Mutating an antibody Fv against a Thermosediminibacteraceae nucleotidyl transferase domain protein

The target is a polymerase nucleotidyl transferase domain-containing protein from Thermosediminibacteraceae, or one domain of it: MVKAKNEIMEIISDYTGKLRKYIKINRVILFGSYAKGDALKESDVDLAIVSEDFGKMSFFERLELLYKCWNYDVGADLLGYTPEEFEELANKISFVAEILKTGIDVTSNNEKEGA

The starting antibody Fv is: VH: DVQLQESGPSLVKPSQTLSLTCSVTGDSVMVRVSSWIRKFPGNRLEYMGYVLARYFSNYNPSLKSRISITRDTSKNQYYLDLNSVTTEDTATYYCANMLFKYWGQGTLVTVSA VL: DIVLTQSPATLSVTPGNSVSLSCRASQSVDRYLHWYQQKSHESPRLLIKYATTLMSGIPSRFSGSGSGTDFTLSINSVETEDFGMYFCQQSKGELLTFGGGTKLEIK

Computed backbone of the complex, before any changes:
């Protein structure tokens, strides 16, 4: 069964709370089918995590951390960027530009859970 | 407990497509970033590529024109397709998670007429 | 492509002695160098990640050192179960590459 959007937001809030034990989170962007409202039963939760702490981590090191914290019965597509990487790619023809075009910034929602 | 297991043919003829399946049991999130690696006779390991979600895959440039790595999340399976094989593609094929902590047992594929 | 050169190709050792295995990268990979063991008829096993971090369940006689281009896997007091192939692998570049391996064998 497709999860409701409020249920997905609760998962994201719990996830980012766990993730904050390791990194400062600058932004969280929900994208893909859950952001567009056309998710299916098998759809993944698609998240872009922006953190200045990723500047000291390789691409695979970021993925290791991001997936280590994901323990939910819905699949996830998790990407990590520094603020500088995210801003630079947002202004080019890139996957990040597509994320921002269709994505929802959910950073304020997880701040309510993280306090 | 994550377990990965490769399945598919052990013998493929030259010019055909080699198709393998990686089946995952246990914590399926760890295999959302799943890789294929092969070991040639003589113990040389070659990274073939990975898939990260449906949006992102990255392939070894030497294979880029011939390789496809895909997934089916409803079945917890990952797939390798290697087109136009030659005898030089004879190897043991492994699937592994993104940081290569979990490996399948490996499957020997021989390419021979 | 980042080429990893392992030496020696074969290392013969009597159990109880200590050894060091070398991996040299063609360009800096910072700390993004990992070590694997592969015994006969087994899949590779990750021993050390990020040059120095020992994986859970790996004996403390294994250790890793180095950064940049020169890396070493050390085995203090080799045991009979340690014989097999050892590979280094880098994750700095977009293309992940493996070294050619070092065979550790009984002397």
């Amino acid at each position: 069964m497709v999860k409701a959007k409020n249920e997905i937001m609760e998962i994201i809030s719990d996830y980012t709370g766990k993730l904050r034990k390791y990194i400062k989170i600058n932004r969280v962007i929900l994208f893909g089918s859950y952001a567009k409202g056309d998710a299916l039963k098998e759809s993944d939760v698609d998240l872009a995590i922006v953190s200045e702490d990723f500047g000291k981590m390789s691409f695979f090191e970021r993925l290791e951390l991001l997936y280590k914290c994901w323990n939910y019965d819905v699949g996830a597509d998790l990407l990590g960027y520094t603020p500088e990487e995210f801003e630079e790619l947002a202004n080019k023809i890139s996957f990040v530009a597509e994320i921002l075009k269709t994505g929802i910034d959910v950073t304020s929602n997880n701040e309510k859970e993280g306090a | 407990d994550v377990q990965l297991q490769e399945s598919g043919p052990s013998l493929v003829k030259p010019s055909q497509t080699l198709s393998l399946t990686c089946s995952v049991t246990g914590d399926s999130v760890m295999v959302r970033v799943s890789s294929w690696i092969r070991k040639f006779p003589g113990n040389r390991l070659e990274y073939m590529g990975y898939v990260l979600a449906r949006y992102f895959s990255n392939y070894n440039p030497s294979l880029k024109s011939r390789i496809s790595i895909t997934r089916d999340t409803s079945k917890n399976q990952y797939y390798l397709d290697l087109n136009s094989v030659t005898t030089e593609d004879t190897a043991t094929y492994y699937c592994a998670n993104m940081l290569f902590k979990y490996w399948g047992q490996g499957t020997l594929v021989t390419v021979s007429a | 492509d980042i080429v990893l050169t392992q030496s020696p190709a074969t290392l013969s050792v009597t159990p109880g002695n200590s050894v060091s295995l070398s991996c040299r990268a063609s360009q800096s990979v910072d700390r993004y160098l990992h070590w694997y063991q592969q015994k006969s008829h087994e899949s590779p096993r990750l021993l050390i990640k990020y040059a120095t971090t020992l994986m859970s369940g790996i004996p403390s006689r294994f250790s890793g050192s180095g950064s940049g281009t020169d890396f070493t896997l050390s085995i203090n007091s080799v045991e009979t179960e340690d014989f097999g192939m050892y590979f280094c692998q880098q994750s700095k570049g977009e293309l992940l590459t493996f070294g050619g391996g070092t065979k550790l064998e009984i002397k």

The site centers on a target helix where hydrophobic F59, F60, L63 and Y67 lie beside acidic E61 and E64. Nearby are the target's S58, L79, F95 and an acidic cluster of D44, D46 and D77. At the start, the heavy chain covers most of the hydrophobic surface and reaches the aspartates, while the light chain meets S58, F60 and the glutamates.

Residues are numbered sequentially along each chain, not by an antibody scheme. All structures and effects on binding are computed rather than measured, and they may be mistaken.

1. What does light-chain R31H do to the starting design? It is predicted to be harmless. In CDR-L1, arginine forms a salt bridge with target E61, which the shorter, mostly uncharged histidine only grazes. Heavy-chain V33 and L99 also lose contact with target L63 and F60, respectively. The salt bridge appears dispensable, but the start remains the running best.

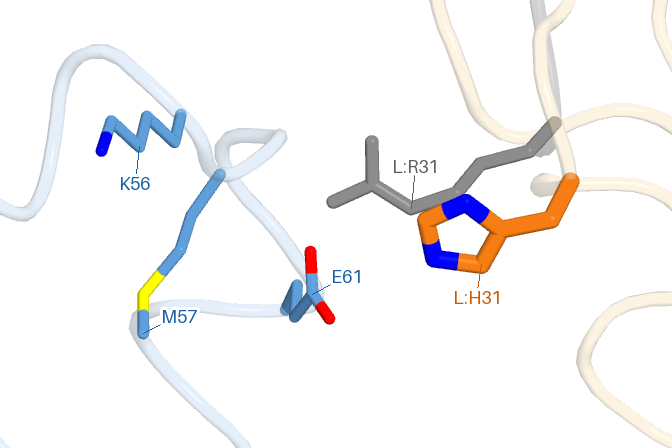
Light-chain R31H is shown with the old side chain in gray, the new one in orange, and target K56, M57 and E61 in blue. The close-ups each come from a single predicted structure, whose polar contacts are dashed; a bond that most other predictions lack is treated as absent in the text.

2. How does light-chain Y32F fare? It is predicted to diminish binding and is dropped. This CDR-L1 tyrosine rests against target S58 and hydrogen-bonds to its backbone. Phenylalanine touches target M57, S58 and E61 but has no hydroxyl, which suggests that broader packing cannot replace the hydrogen bond.

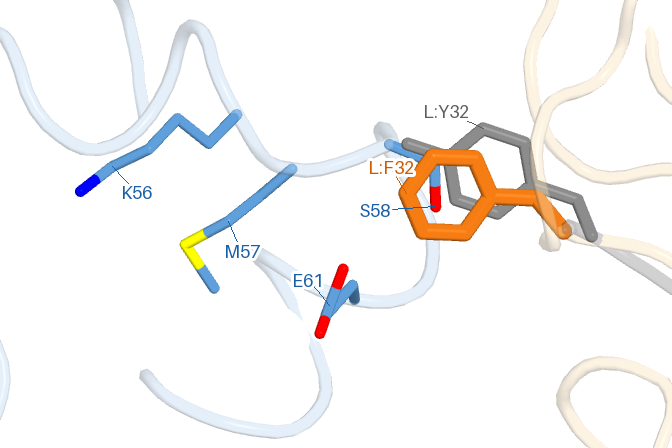
Light-chain Y32F is shown with target K56, M57, S58 and E61.

3. What follows from heavy-chain L99F? The predicted effect is positive, making this the running best. In CDR-H3, leucine lies against target F60 and E64, whereas phenylalanine meets L63 and E64. Heavy-chain M98 trades target E64 for F60, light-chain S91 also gains F60, and heavy-chain V33 lets go of L63. The larger ring may fill the space along the helix more fully as its neighbors readjust.

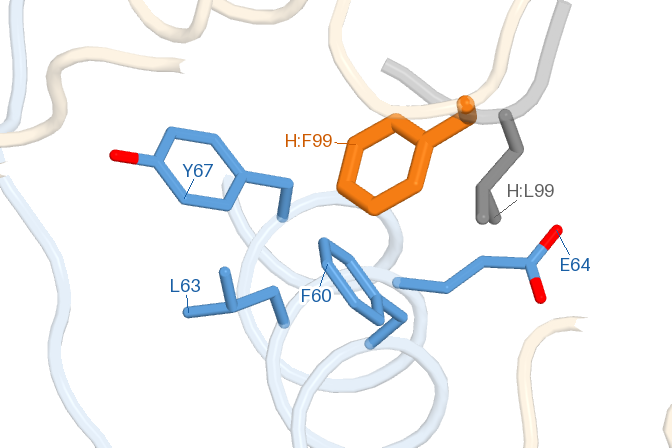
Heavy-chain L99F appears beside target F60, L63, E64 and Y67.

4. What happens with heavy-chain Y55L? The predicted effect is neutral, and tyrosine stays. Its ring in CDR-H2 leans on target F95, while leucine finds no lasting partner, and heavy-chain F56 loses target F59. These contacts seem to contribute little.

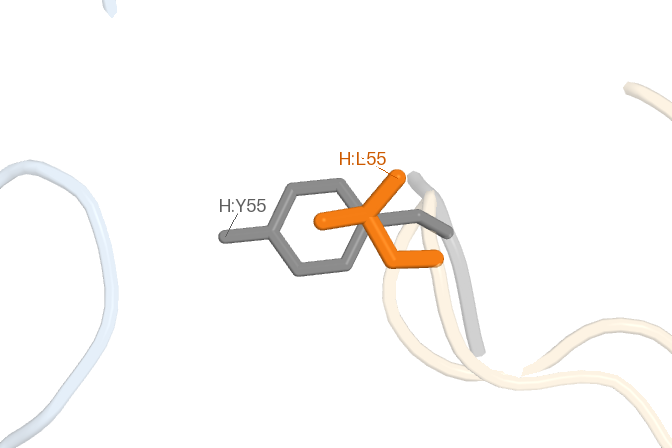
Heavy-chain Y55L is shown with the old binder overlaid on the new pose and no target residue near enough to draw.

5. How does heavy-chain F99G compare with the running best? It is predicted to be very harmful and is discarded. Phenylalanine sits against target L63 and E64, but with glycine the antibody cannot be placed reliably, so its contacts are unknown. Removing the side chain probably leaves a central cavity and may loosen CDR-H3.

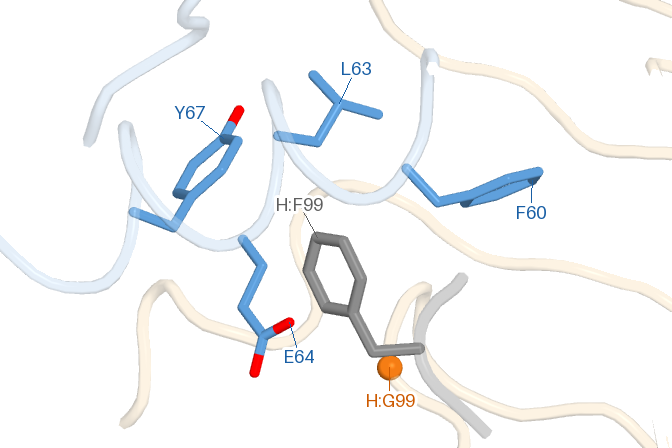
Heavy-chain F99G is shown with target F60, L63, E64 and Y67.

6. What is the effect of heavy-chain V33L? Predicted binding is about the same, so valine remains. Either residue at this CDR-H1 position presses against target Y67, and the extra carbon apparently adds little. Heavy-chain F56 loses its contact with target F59 without evident cost.

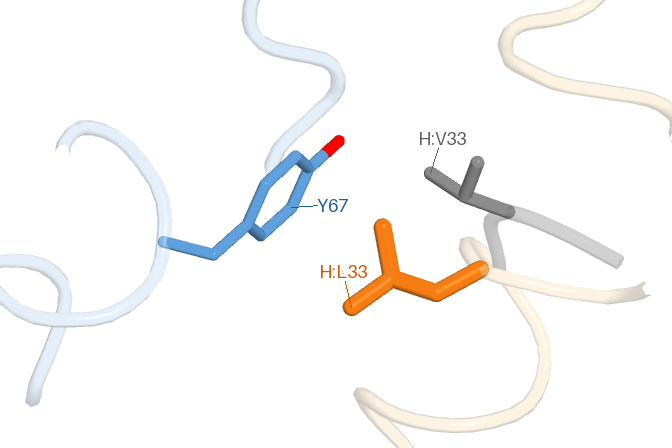
Heavy-chain V33L appears next to target Y67.

7. What comes of light-chain S91G? It is predicted to be harmless, though it is not adopted. This CDR-L3 serine makes a backbone hydrogen bond to target S58 and nestles against F60. Glycine only brushes both, and heavy-chain F56 parts from target F59. The contacts do not explain why these losses are tolerated.

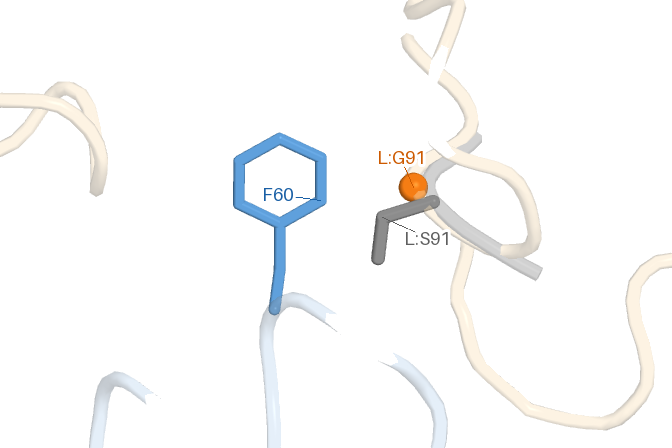
Light-chain S91G is shown with target F60.

8. How does the design respond to heavy-chain Y50L? The mutation is predicted to boost binding and joins the running best. Tyrosine in CDR-H2 spans target F59 and F60, while leucine keeps only F60. Heavy-chain M98 shifts from target F60 to Y67, and light-chain Y32 gains target M57. A smaller side chain may let neighboring loops settle differently in this background, though the contacts alone do not establish that.

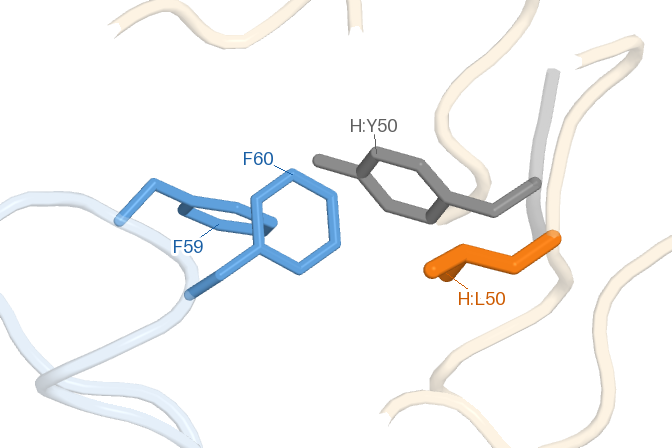
Heavy-chain Y50L appears beside target F59 and F60.

9. What does light-chain G93D change? Its predicted effect is neutral, and glycine is retained. Both residues merely skim target F60 from CDR-L3, so the added charge probably lies outside the close-packed interface.

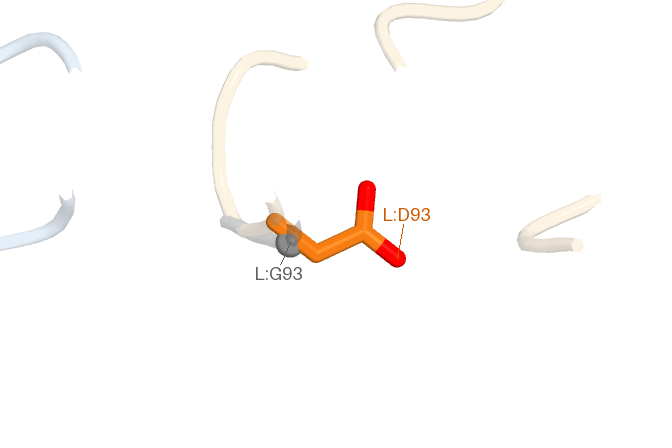
Light-chain G93D is shown with no target residue close enough to draw.

10. What happens with heavy-chain R54G + light-chain K92E + light-chain E94R? The combination is predicted to be helpful and becomes the running best. Before and after, position 54 in CDR-H2 grazes target D77, while in CDR-L3 position 92 grazes target S58 and position 94 rests on F59. The differences lie elsewhere: heavy-chain A53, Y55 and F56 gain packing against target D44, D46 and L79, respectively, and heavy-chain R71 loses its salt bridge to target D77. Glycine might let CDR-H2 sit closer, but this round cannot credit any single mutation.

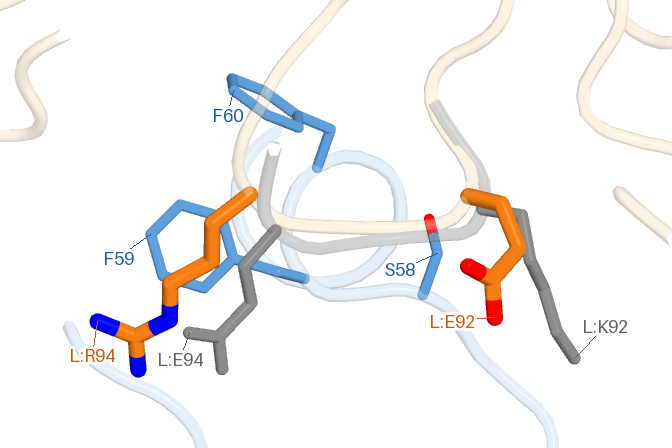
Light-chain K92E + E94R is shown with target S58, F59 and F60.

11. How does heavy-chain V29Q + M30I + V33N fare? Predicted binding holds about level, and the set is left behind. In CDR-H1, V29 by now has no stable contact, and glutamine just reaches target Y72 and D73. Position 30 has no consistent partner either way, and asparagine at 33 meets target Y67 more lightly than valine does. Each effect could be small, or they could cancel.

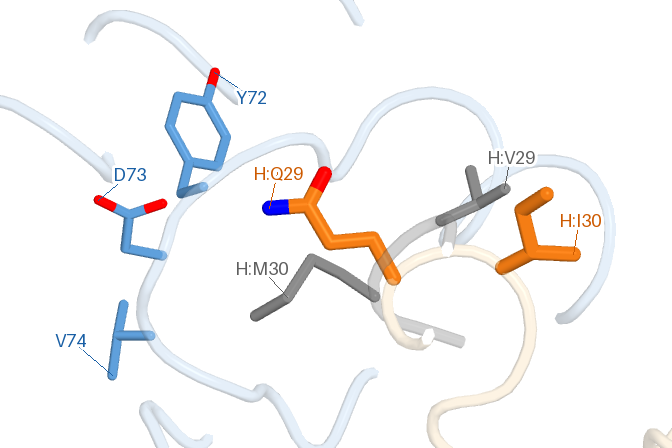
Heavy-chain V29Q + M30I appears with target Y72, D73 and V74.

12. What follows from heavy-chain M98L? It is predicted to be harmless, with methionine staying in the running best. Both side chains lie against target L63 and Y67 from CDR-H3, and leucine also reaches F60. Either medium-sized hydrophobic residue seems to suit this patch.

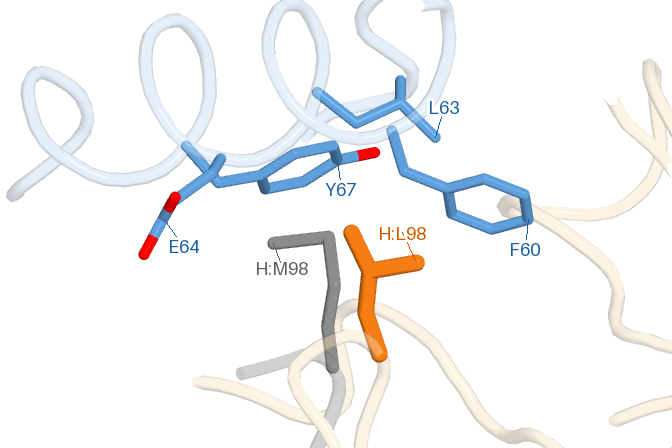
Heavy-chain M98L is shown with target F60, L63, E64 and Y67.

13. What does heavy-chain V29Q do alone? The predicted effect is neutral, so it is not kept. Glutamine makes a glancing contact with target Y72 where valine has no regular partner, and heavy-chain A53 loses target D44. So light a touch at the rim probably adds little.

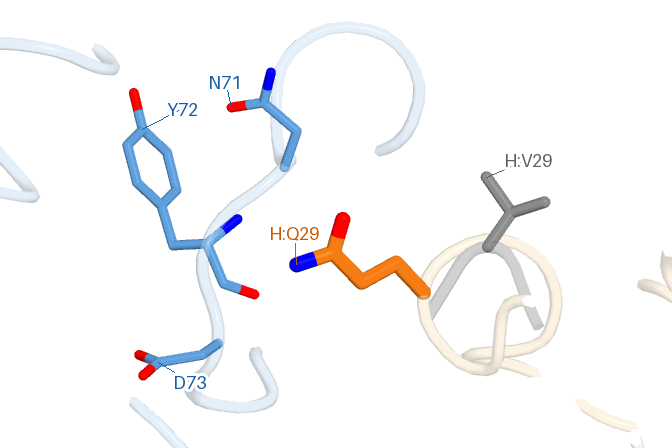
Heavy-chain V29Q appears near target N71, Y72 and D73.

14. How does heavy-chain Y55F compare? Predicted binding is essentially unchanged, and the running best stands. Tyrosine now contacts target D46, D77 and F95, while phenylalanine retains only F95. This hydroxyl appears expendable, unlike that of light-chain Y32, perhaps because it makes no comparable hydrogen bond.

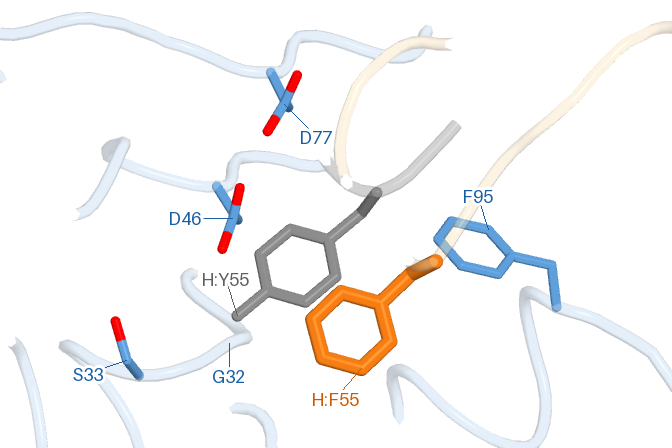
Heavy-chain Y55F is shown with target G32, S33, D46, D77 and F95.

15. What comes of heavy-chain V29Q + heavy-chain L50Y + light-chain G93E? Together they are predicted to be harmless, and they are not carried forward. Unlike valine, Q29 fits against target W70 and G75 and hydrogen-bonds to the backbone of A76. Position 50 keeps its packing with target F60, and position 93 still only skims it. Heavy-chain R32 and R71 gain salt bridges to target D44 and D77, while heavy-chain A53, Y55 and F56 lose target D44, D46 and F59, respectively. The new contacts may offset the reversal of round 8, or leucine's advantage may depend on its surroundings.

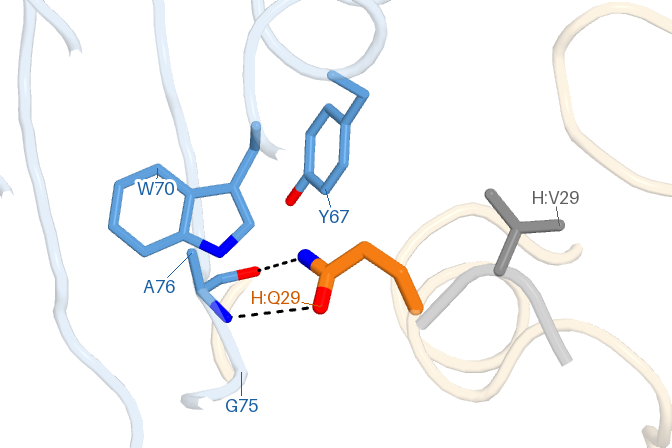
Heavy-chain V29Q is shown with target Y67, W70, G75 and A76, with the old binder overlaid on the new pose.

The best design overall comes from round 10 and carries heavy-chain Y50L + R54G + L99F and light-chain K92E + E94R. It is predicted to bind far better than the start, with moderate confidence in the modelled interface.

Its sequence is: VH: DVQLQESGPSLVKPSQTLSLTCSVTGDSVMVRVSSWIRKFPGNRLEYMGLVLAGYFSNYNPSLKSRISITRDTSKNQYYLDLNSVTTEDTATYYCANMFFKYWGQGTLVTVSA VL: DIVLTQSPATLSVTPGNSVSLSCRASQSVDRYLHWYQQKSHESPRLLIKYATTLMSGIPSRFSGSGSGTDFTLSINSVETEDFGMYFCQQSEGRLLTFGGGTKLEIK

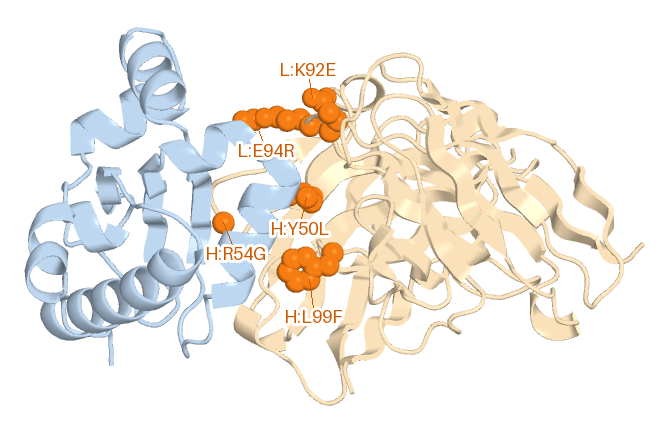
The final complex shows the target in pale blue, the binder in pale orange, and side chains that differ from the start as orange spheres.

Against this target, the predictions favor hydrophobic cover over F59, F60, L63 and Y67, bordered by polar contacts. Heavy-chain position 99, beside target E64, does best with bulk: phenylalanine is preferred to leucine, and glycine is the clearest thing to avoid. At heavy-chain 50, over target F60, leucine is favored over tyrosine when changed alone, and heavy-chain 98 accepts methionine or leucine. Heavy-chain L52 and light-chain L96 add hydrophobic cover, and light-chain K49 and Y50 give target E64 polar partners, although these four are untested.

At the border, the predictions favor keeping light-chain Y32 and its hydrogen bond to the target's S58 backbone. They also favor heavy-chain G54 with light-chain E92 and R94 as a set. The substitutions tried at heavy-chain 29, 33 and 55 and light-chain 31, 91 and 93 leave predicted binding about level, so a contact gained or lost there is a poor guide by itself.